# Nanobody substitutions against bacterial holo-[acyl-carrier-protein] synthase

The target is bacterial holo-[acyl-carrier-protein] synthase: MVGIDIVDIARISGILERHGERFLGKVFTPREIDYARGRKKSMEQSLAGRFAAKEAFMKASGRRLAFTDIEVLSQAGRPFIMFRGNRYDEVSISHEKSYAVSVVIRKDVKKGDI

The starting nanobody, numbered sequentially rather than by an antibody scheme: QVQLVETGGGLVQAGGSLRLSCAASGNIDSILLMGWFRQAPGKQRELVAAINIMERAHYADSVKGRFTISRDNTKGSVYLQMNSLKPEDTAVYYCAADDDMYGGSDWDYWGRGTQVTVSS

Modelled complex:
């Protein structure tokens, strides 16, 4: 199953202004927040990319999941997802000035399950 | 404390449309998720549609393609456009709101509900 999502980075910025720490804690894990805060000017871009990856993962999974159960991490500059103790490497995040986009492939989800 | 008030329910013929509105008041800055549930007589309450502060929407399979949820974050309002209505859509529709991005079956705030009746 393939999931894709695109996020307007300015929307992240606007939400941070209005909801701040509440939004961060309801969407992102402590590790994700710590990483984003270390990015200086790129903080909103990093948060947008991770939000897009979480949405793409939900779409590829075919169901609603809690955002904080989907942890988007990086190793050697490459993103991966931790979910319920399992690692998923088939994720990509790209940025262009105003937008972040993510694609996720989940091969362990059978098509046509009822 | 958040109060939710639904409007727009009523009687409509099958195939028709209705638009539900829900206005939130009080501490609306605490709300990250809004949505609509419905309960028909003798059935359990079910989620119809939800939309979070990032405007990502989710729909029950039974309403996909027919219903559209939207929100106005500035006003704290949520709307449900219901098209191609069927008699099985008859229920009390409840506006609900939650302080999380993912609600379970028991959200923080609930409206009183508005009756939607679809006649054949």
């Amino acid at each position: 199953m393939v999931g894709i999502d695109i996020v307007d980075i300015a929307r992240i910025s606007g939400i941070l202004e209005r909801h701040g720490e509440r939004f961060l804690g309801k969407v992102f894990t402590p590790r994700e927040i710590d990483y984003a805060r270390g990015r200086k000017k790129s903080m909103e871009q990093s948060l947008a990319g991770r939000f897009a990856a979480k949405e793409a993962f939900m779409k590829a999974s075919g169901r609603r999941l809690a955002f904080t159960d989907i942890e988007v991490l990086s190793q050697a500059g490459r993103p991966f997802i931790m979910f319920r103790g399992n690692r998923y490497d088939e994720v990509s995040i790209s940025h262009e000035k105003s937008y972040a986009v993510s694609v996720v492939i989940r091969k362990d989800v059978k098509k046509g399950d009822i | 404390q958040v109060q939710l008030v639904e409007t727009g329910g009523g009687l409509v013929q099958a195939g028709g449309s209705l638009r539900l509105s829900c206005a939130a008041s009080g501490n609306i800055d605490s709300i990250l998720l809004m949505g609509w549930f419905r309960q028909a007589p003798g059935k359990q309450r079910e989620l119809v549609a939800a939309i979070n502060i990032m405007e990502r929407a989710h729909y029950a399979d039974s309403v996909k393609g027919r219903f559209t949820i939207s929100r106005d974050n500035t006003k704290g309002s949520v709307y449900l456009q219901m098209n191609s209505l069927k008699p099985e859509d008859t229920a009390v529709y409840y506006c609900a709101a939650d302080d999380d991005m993912y609600g379970g079956s028991d959200w923080d705030y609930w409206g009183r509900g508005t009756q939607v009746t679809v006649s054949s």

All structures and binding effects here are computed estimates that only experiments could confirm.

## CDR3, CDR2 and the target's nonpolar surface

The first mutant is M101R in CDR3, where the binder's methionine lies against target F23, K26, V27, F51 and F67. Modeling suggests that M101R greatly loosens binding compared with the starting design. The mutant cannot be placed reliably on the target, so there are no new contacts to inspect. A positive charge probably fits poorly among mostly hydrophobic residues and beside a lysine. The starting sequence remains the working design.

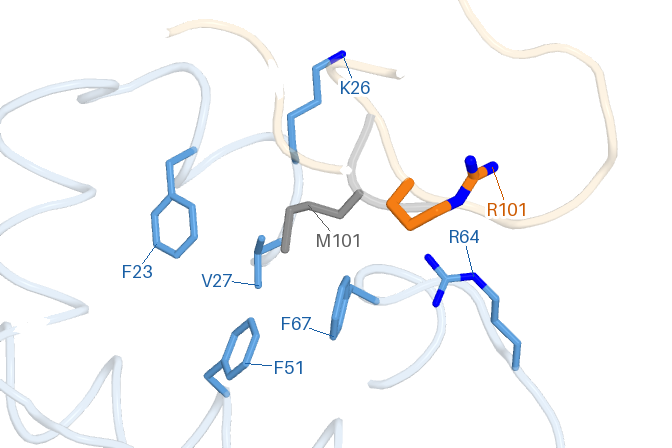
Binder substitution M101R, with the old side chain in gray, the new one in orange and target F23, K26, V27, F51, R64 and F67 in blue. Each close-up shows one of several predicted models, with close polar atoms joined by dashes; the text goes by what most predictions agree on, which may be fewer bonds.

Next, I53Y in CDR2 is paired with Y102F in CDR3. Binder I53 touches target I15, H19 and F23, while Y102 rests on the target loop of R64, L65 and A66. Scoring the pair suggests much poorer binding, and neither is kept. No dependable complex emerges. Tyrosine may be too bulky at 53, or the hydroxyl at 102 may matter, but this mutant cannot separate the two.

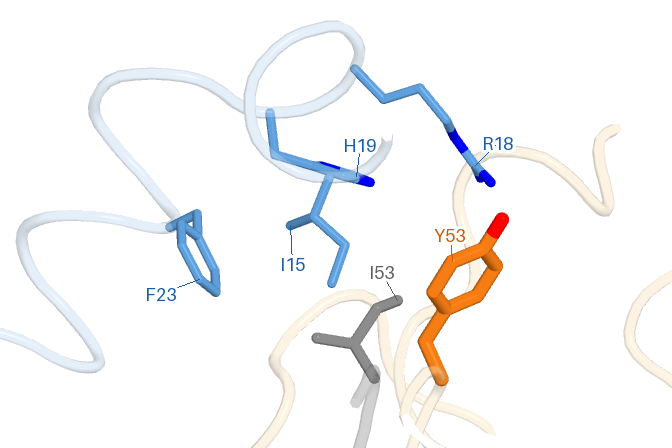
Binder substitution I53Y beside target I15, R18, H19 and F23.

H58E and D99W change a CDR2 histidine that leans on target R64 and a CDR3 aspartate that grazes target R22 and K26. Against the working design, this mutant's predicted binding is judged worse, so it is dropped. E58 forms a salt bridge with target R64 and W99 meets target R22, but binder M101 loses contact with target K26. Attractive new contacts evidently need not add up to a gain, though either substitution could be responsible.

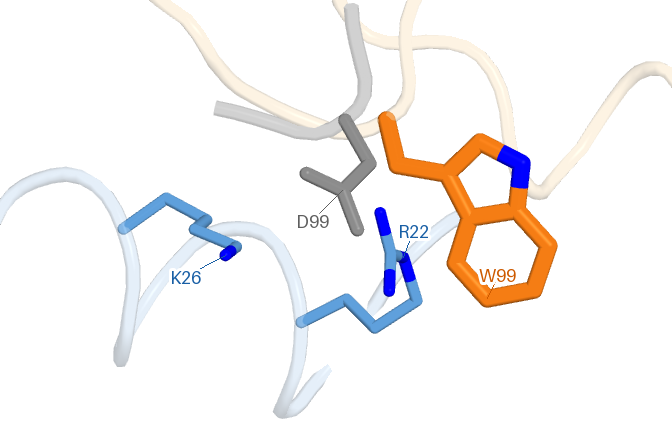
Binder substitution D99W near target R22 and K26.

R56K replaces a CDR2 arginine that forms a salt bridge with target D5, hydrogen-bonds to the backbone of target I6 and touches target F51 and E55. Essentially no effect on affinity is expected. Lysine preserves all those interactions, while binder L32 picks up target R22 and framework L47 picks up target R64. A long, positively charged side chain seems sufficient here. With no clear gain, the working design keeps arginine.

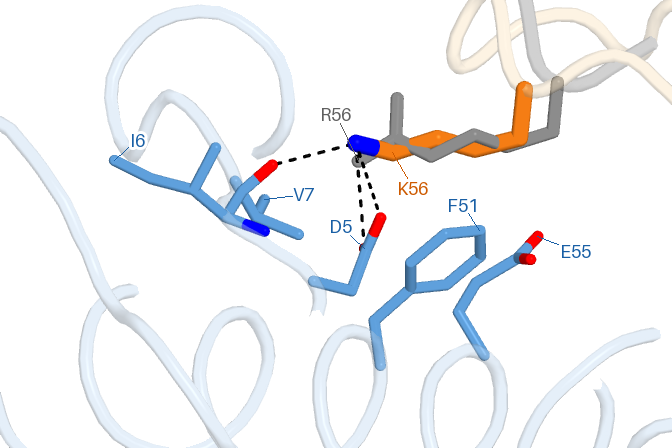
Binder substitution R56K among target D5, I6, V7, F51 and E55.

## CDR1 and the helix around target F23

L32Y changes a CDR1 leucine that contacts target H19 and K26. As far as predicted binding goes, the substitution is beneficial, and it enters the working design. The tyrosine lies across target H19, R22, F23 and K26, with hydrogen bonds to H19 and the F23 backbone. This broader coverage of the helix probably outweighs what is lost elsewhere: the backbone hydrogen bond from binder D29 to target H19, and the contacts of D100 with target K26 and M101 with target F51.

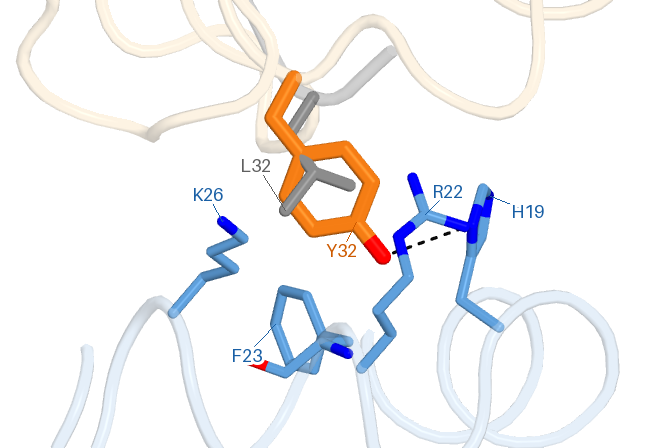
Binder substitution L32Y against target H19, R22, F23 and K26.

## The target loop at R64

Y102K replaces the CDR3 ring that covers target R64, L65 and A66, at a position that now also makes a backbone hydrogen bond to R64. With Y102K, the binder likely ranks far below the working design, so tyrosine stays. The model finds no convincing binding arrangement. Removing a flat packing surface and putting a positive charge near target R64 are both plausible costs.

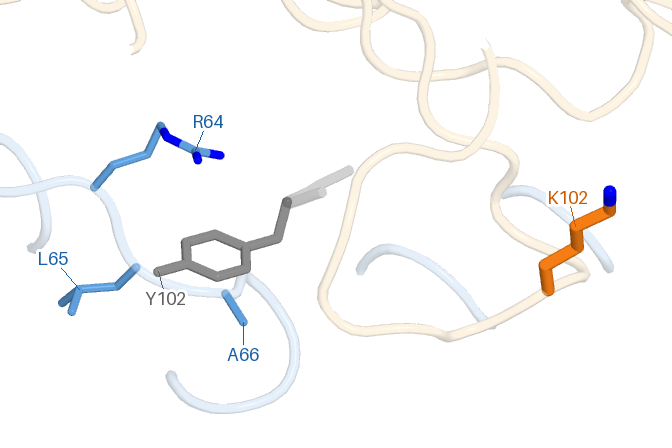
Binder substitution Y102K, overlaid on the earlier design's pose, with target R64, L65 and A66.

H58S shortens the CDR2 side chain that also sits against target R64. The modeled complex suggests that this loosens binding, and histidine is retained. Serine still reaches R64 and binder M101 regains target F51, but Y102 loses its backbone hydrogen bond to target R64. The histidine ring may help hold that arginine where CDR3 can engage it.

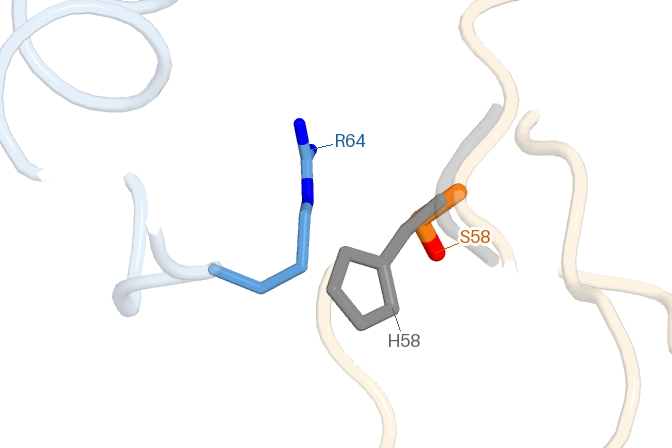
Binder substitution H58S next to target R64.

## Charged target residues facing CDR1 and CDR2

S30R and E55L arrive together. Binder S30 in CDR1 only brushes target R22, whereas binder E55 in CDR2 lies against target R11 and forms a salt bridge with it. Scoring suggests much poorer binding, and both are discarded. R30 brings its positive charge up against target R22, L55 hardly reaches target R11, and the backbone hydrogen bond from Y102 to target R64 disappears. Added repulsion and a lost salt bridge could each contribute.

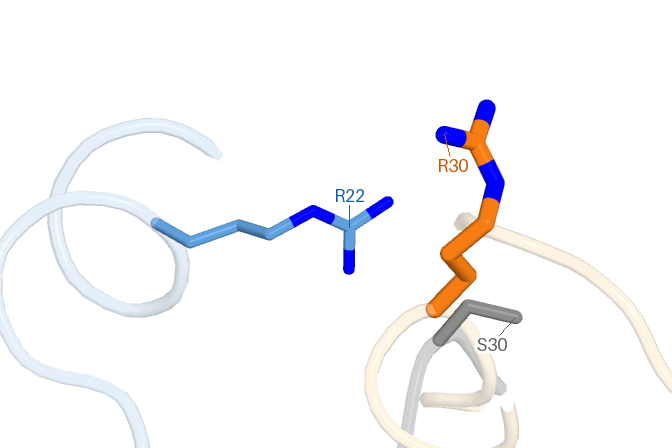
Binder substitution S30R beside target R22.

Another mutant combines S30E, at that same light contact with target R22, and R56N, at the arginine linked to target D5 and the I6 backbone. Its computed binding is judged worse than the working design's, which stays unchanged. E30 remains barely engaged. N56 hydrogen-bonds to target D5 and touches target E55, but gives up the salt bridge, the I6 bond and the F51 contact.

Elsewhere, binder N52 gains a hydrogen bond to target E55, while L47 and M101 reach target R64 and F51, respectively. Losing length and charge at 56 is a reasonable explanation given that lysine is tolerated, although S30E may share the blame.

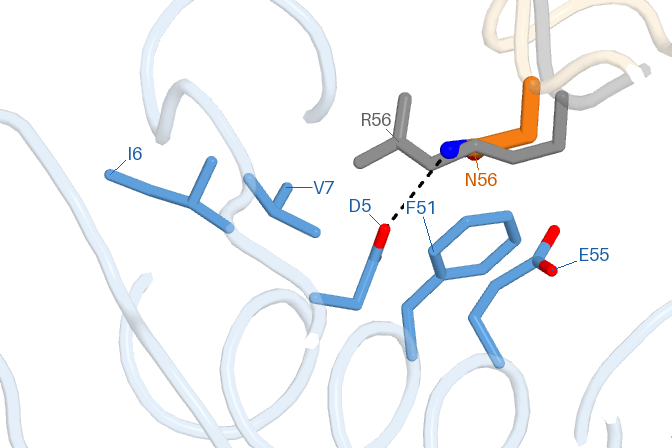
Binder substitution R56N among target D5, I6, V7, F51 and E55.

## CDR1 and the edge of CDR3

Y32F removes the hydroxyl from the CDR1 tyrosine that hydrogen-bonds to target H19 and F23, and S105E changes a CDR3 serine with no lasting target contact. The expected effect on affinity is beneficial, and both join the working design. F32 still covers target H19, R22, F23 and K26 without the hydrogen bonds, which suggests that the ring is the important part. Binder L47 gains target R64. E105 finds no stable partner, though its charge may suit this basic surface at a distance. Neither substitution can be credited alone.

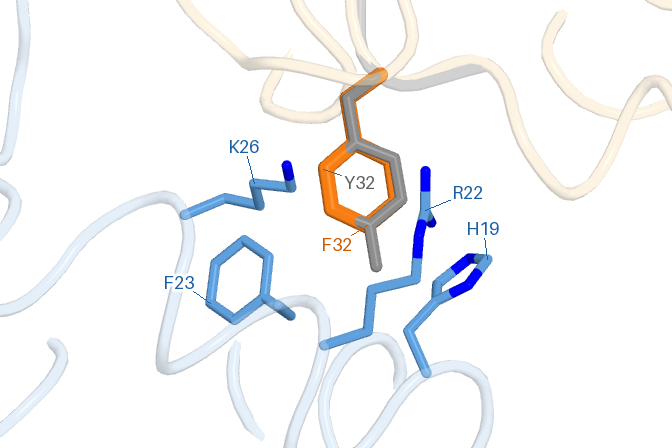
Binder substitution Y32F against target H19, R22, F23 and K26.

D29Y replaces a CDR1 aspartate that now forms a salt bridge with target R18. For modeled binding, it is strongly detrimental and is not adopted. The tyrosine settles on target H19 instead. Binder S30 loses its backbone hydrogen bond to target R22, and binder L47 and E55 lose packing against target R64 and R11, respectively. A new backbone hydrogen bond from D99 to target K26 apparently cannot make up for these losses and the missing charge pair.

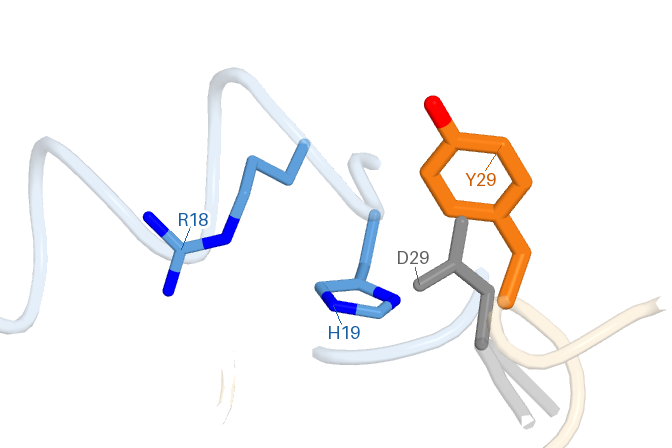
Binder substitution D29Y near target R18 and H19.

L33F enlarges a CDR1 leucine that only skims target R64. With L33F, the binder likely falls far below the working design, so leucine stays. The phenylalanine makes equally little contact, and binder L47 loses target R64. Meanwhile, D99 gains a salt bridge to target K26, and D29 and G103 gain backbone hydrogen bonds to target H19 and R64, respectively. These contacts do not explain so large a drop.

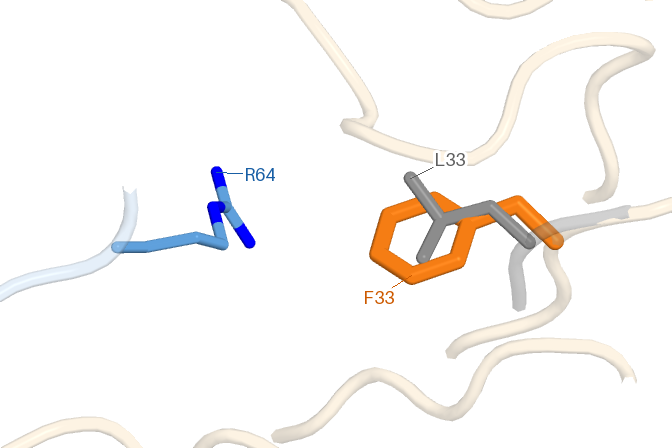
Binder substitution L33F near target R64.

## The surface around target F23 and F51

M54V and M101V shorten both interface methionines. M54 in CDR2 nestles among target R11, I12, I15, F23 and F51, and M101 in CDR3 touches target K26, V27 and F67. The modeled complex suggests much looser binding, so both methionines remain. V54 no longer reaches target I12, and V101 loses target K26. Binder L47 and E55 also lose packing, although D99 gains a salt bridge to target K26. Short, branched valine probably fills one or both sites less well than flexible methionine.

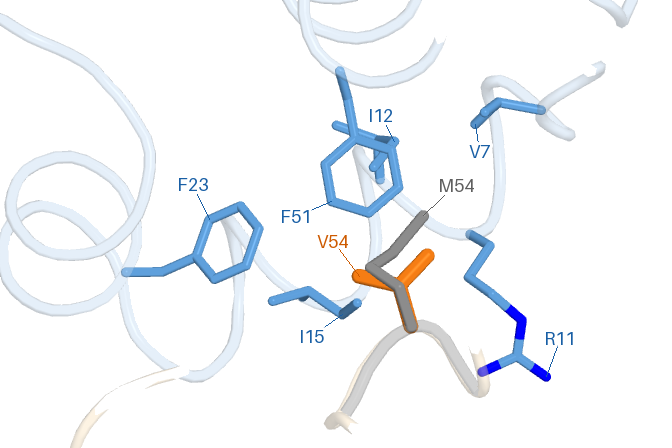
Binder substitution M54V among target V7, R11, I12, I15, F23 and F51.

F32Q puts a polar amide in place of the CDR1 ring spanning target H19, R22, F23 and K26. Scoring suggests far poorer binding, and phenylalanine is kept. No trustworthy bound structure is obtained. Taken with leucine, tyrosine and phenylalanine, this implies that the position benefits from a broad aromatic surface, which hydrogen-bonding ability alone cannot replace.

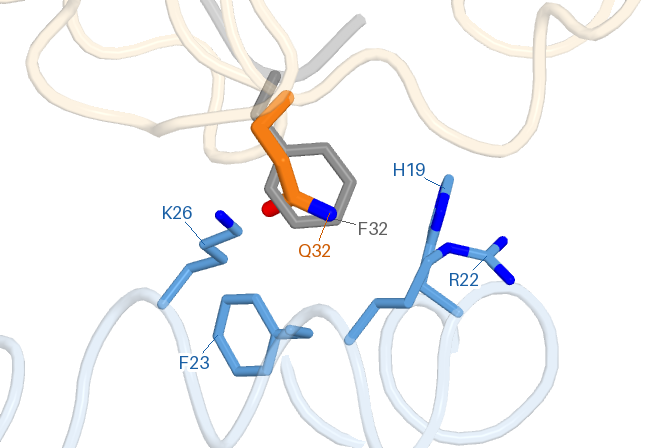
Binder substitution F32Q with target H19, R22, F23 and K26.

## The R64 loop and the neighboring nonpolar patch

G103S and G104E replace adjacent CDR3 glycines. G103 has no persistent target contact, and G104 lightly touches target R64. Compared with the working design, this mutant's predicted binding is judged better, and both substitutions are carried forward. S103 takes over from Y102 in making a backbone hydrogen bond to target R64, E104 stays at the fringe of that arginine, and binder D100 gains a salt bridge to target K26. A less flexible loop or extra negative charge could help, but the two substitutions are not tested separately.

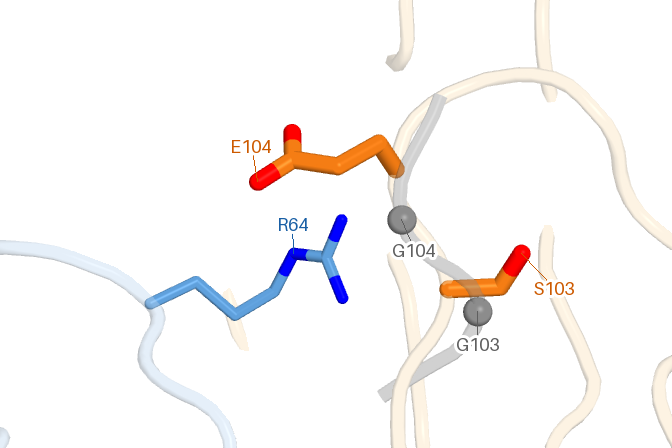
Binder substitutions G103S and G104E beside target R64.

I31S and M54L alter a CDR1 isoleucine that grazes target R22 and the CDR2 methionine seated among target R11, I12, I15, F23 and F51. The predicted effect on affinity is detrimental, and the pair is left out. S31 has no steady partner, L54 loses target R11, and neighboring binder I53 loses target H19 and F23. As with valine, branching at 54 may disturb the fit, though I31S could also matter by unsettling CDR1.

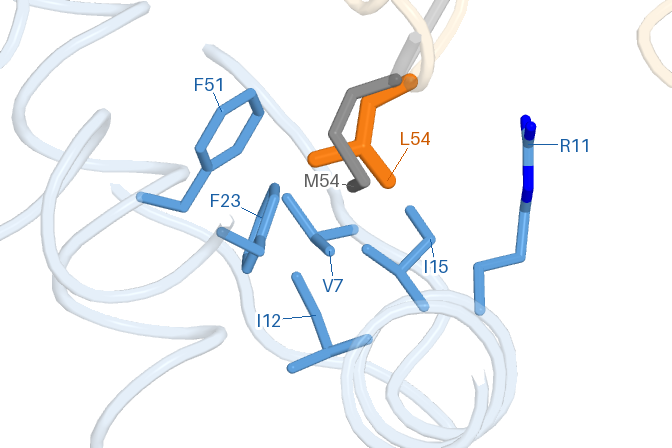
Binder substitution M54L among target V7, R11, I12, I15, F23 and F51.

L33D and Y102F change the CDR1 leucine at the margin of target R64 and the CDR3 tyrosine on target R64, L65 and A66. As far as computed binding goes, the combination is strongly detrimental, and neither is retained. D33 forms no salt bridge with target R64. F102 keeps R64 but trades target L65 and A66 for F67, and binder D100 loses its packing on target K26. The hydroxyl may help position the ring, or L33 may support the binder's own loops; Y102F is never tested alone.

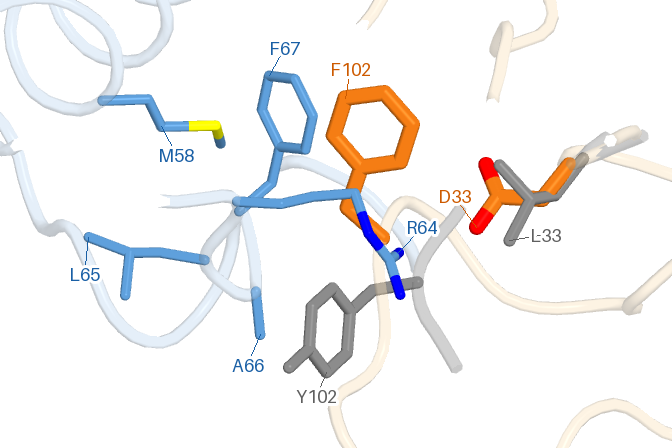
Binder substitutions Y102F and L33D with target M58, R64, L65, A66 and F67.

## The whole interface

The best design overall carries L32F, G103S, G104E and S105E. It has a confidently modeled interface and is predicted to bind far better than the starting nanobody.

Its sequence is: QVQLVETGGGLVQAGGSLRLSCAASGNIDSIFLMGWFRQAPGKQRELVAAINIMERAHYADSVKGRFTISRDNTKGSVYLQMNSLKPEDTAVYYCAADDDMYSEEDWDYWGRGTQVTVSS

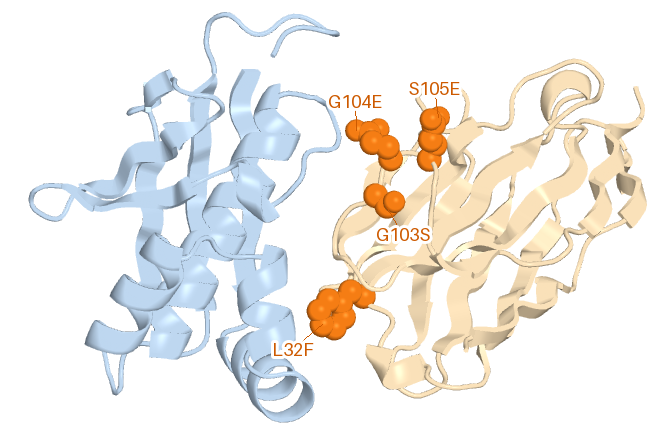
The final complex, with the target in pale blue, the binder in pale orange and the side chains that differ from the start as orange spheres.

The predictions favor a hydrophobic center. Binder position 32 does best with an aromatic ring across target H19, R22, F23 and K26. I53, M54 and M101 cover the nonpolar surface that includes target I15, F23, V27, F51 and F67, while Y102 and H58 engage the R64 loop.

Around that center, they favor complementary charges: acidic binder residues at 29, 55 and 100 facing target R18, R11 and K26, respectively, and arginine or lysine at 56 facing target D5. Serine at 103 and glutamates at 104 and 105 belong to favorable pairs, although the glutamates make little direct contact.

The modeled results argue against positive charge at 101 or 102, glutamine at 32, tyrosine at 29 and serine at 58. Paired substitutions also caution, less conclusively, against arginine at 30 and against shorter, branched replacements for the methionines. Binder L33 is best left alone too: it scarcely touches the target, yet both mutants that change it are predicted to bind much more weakly.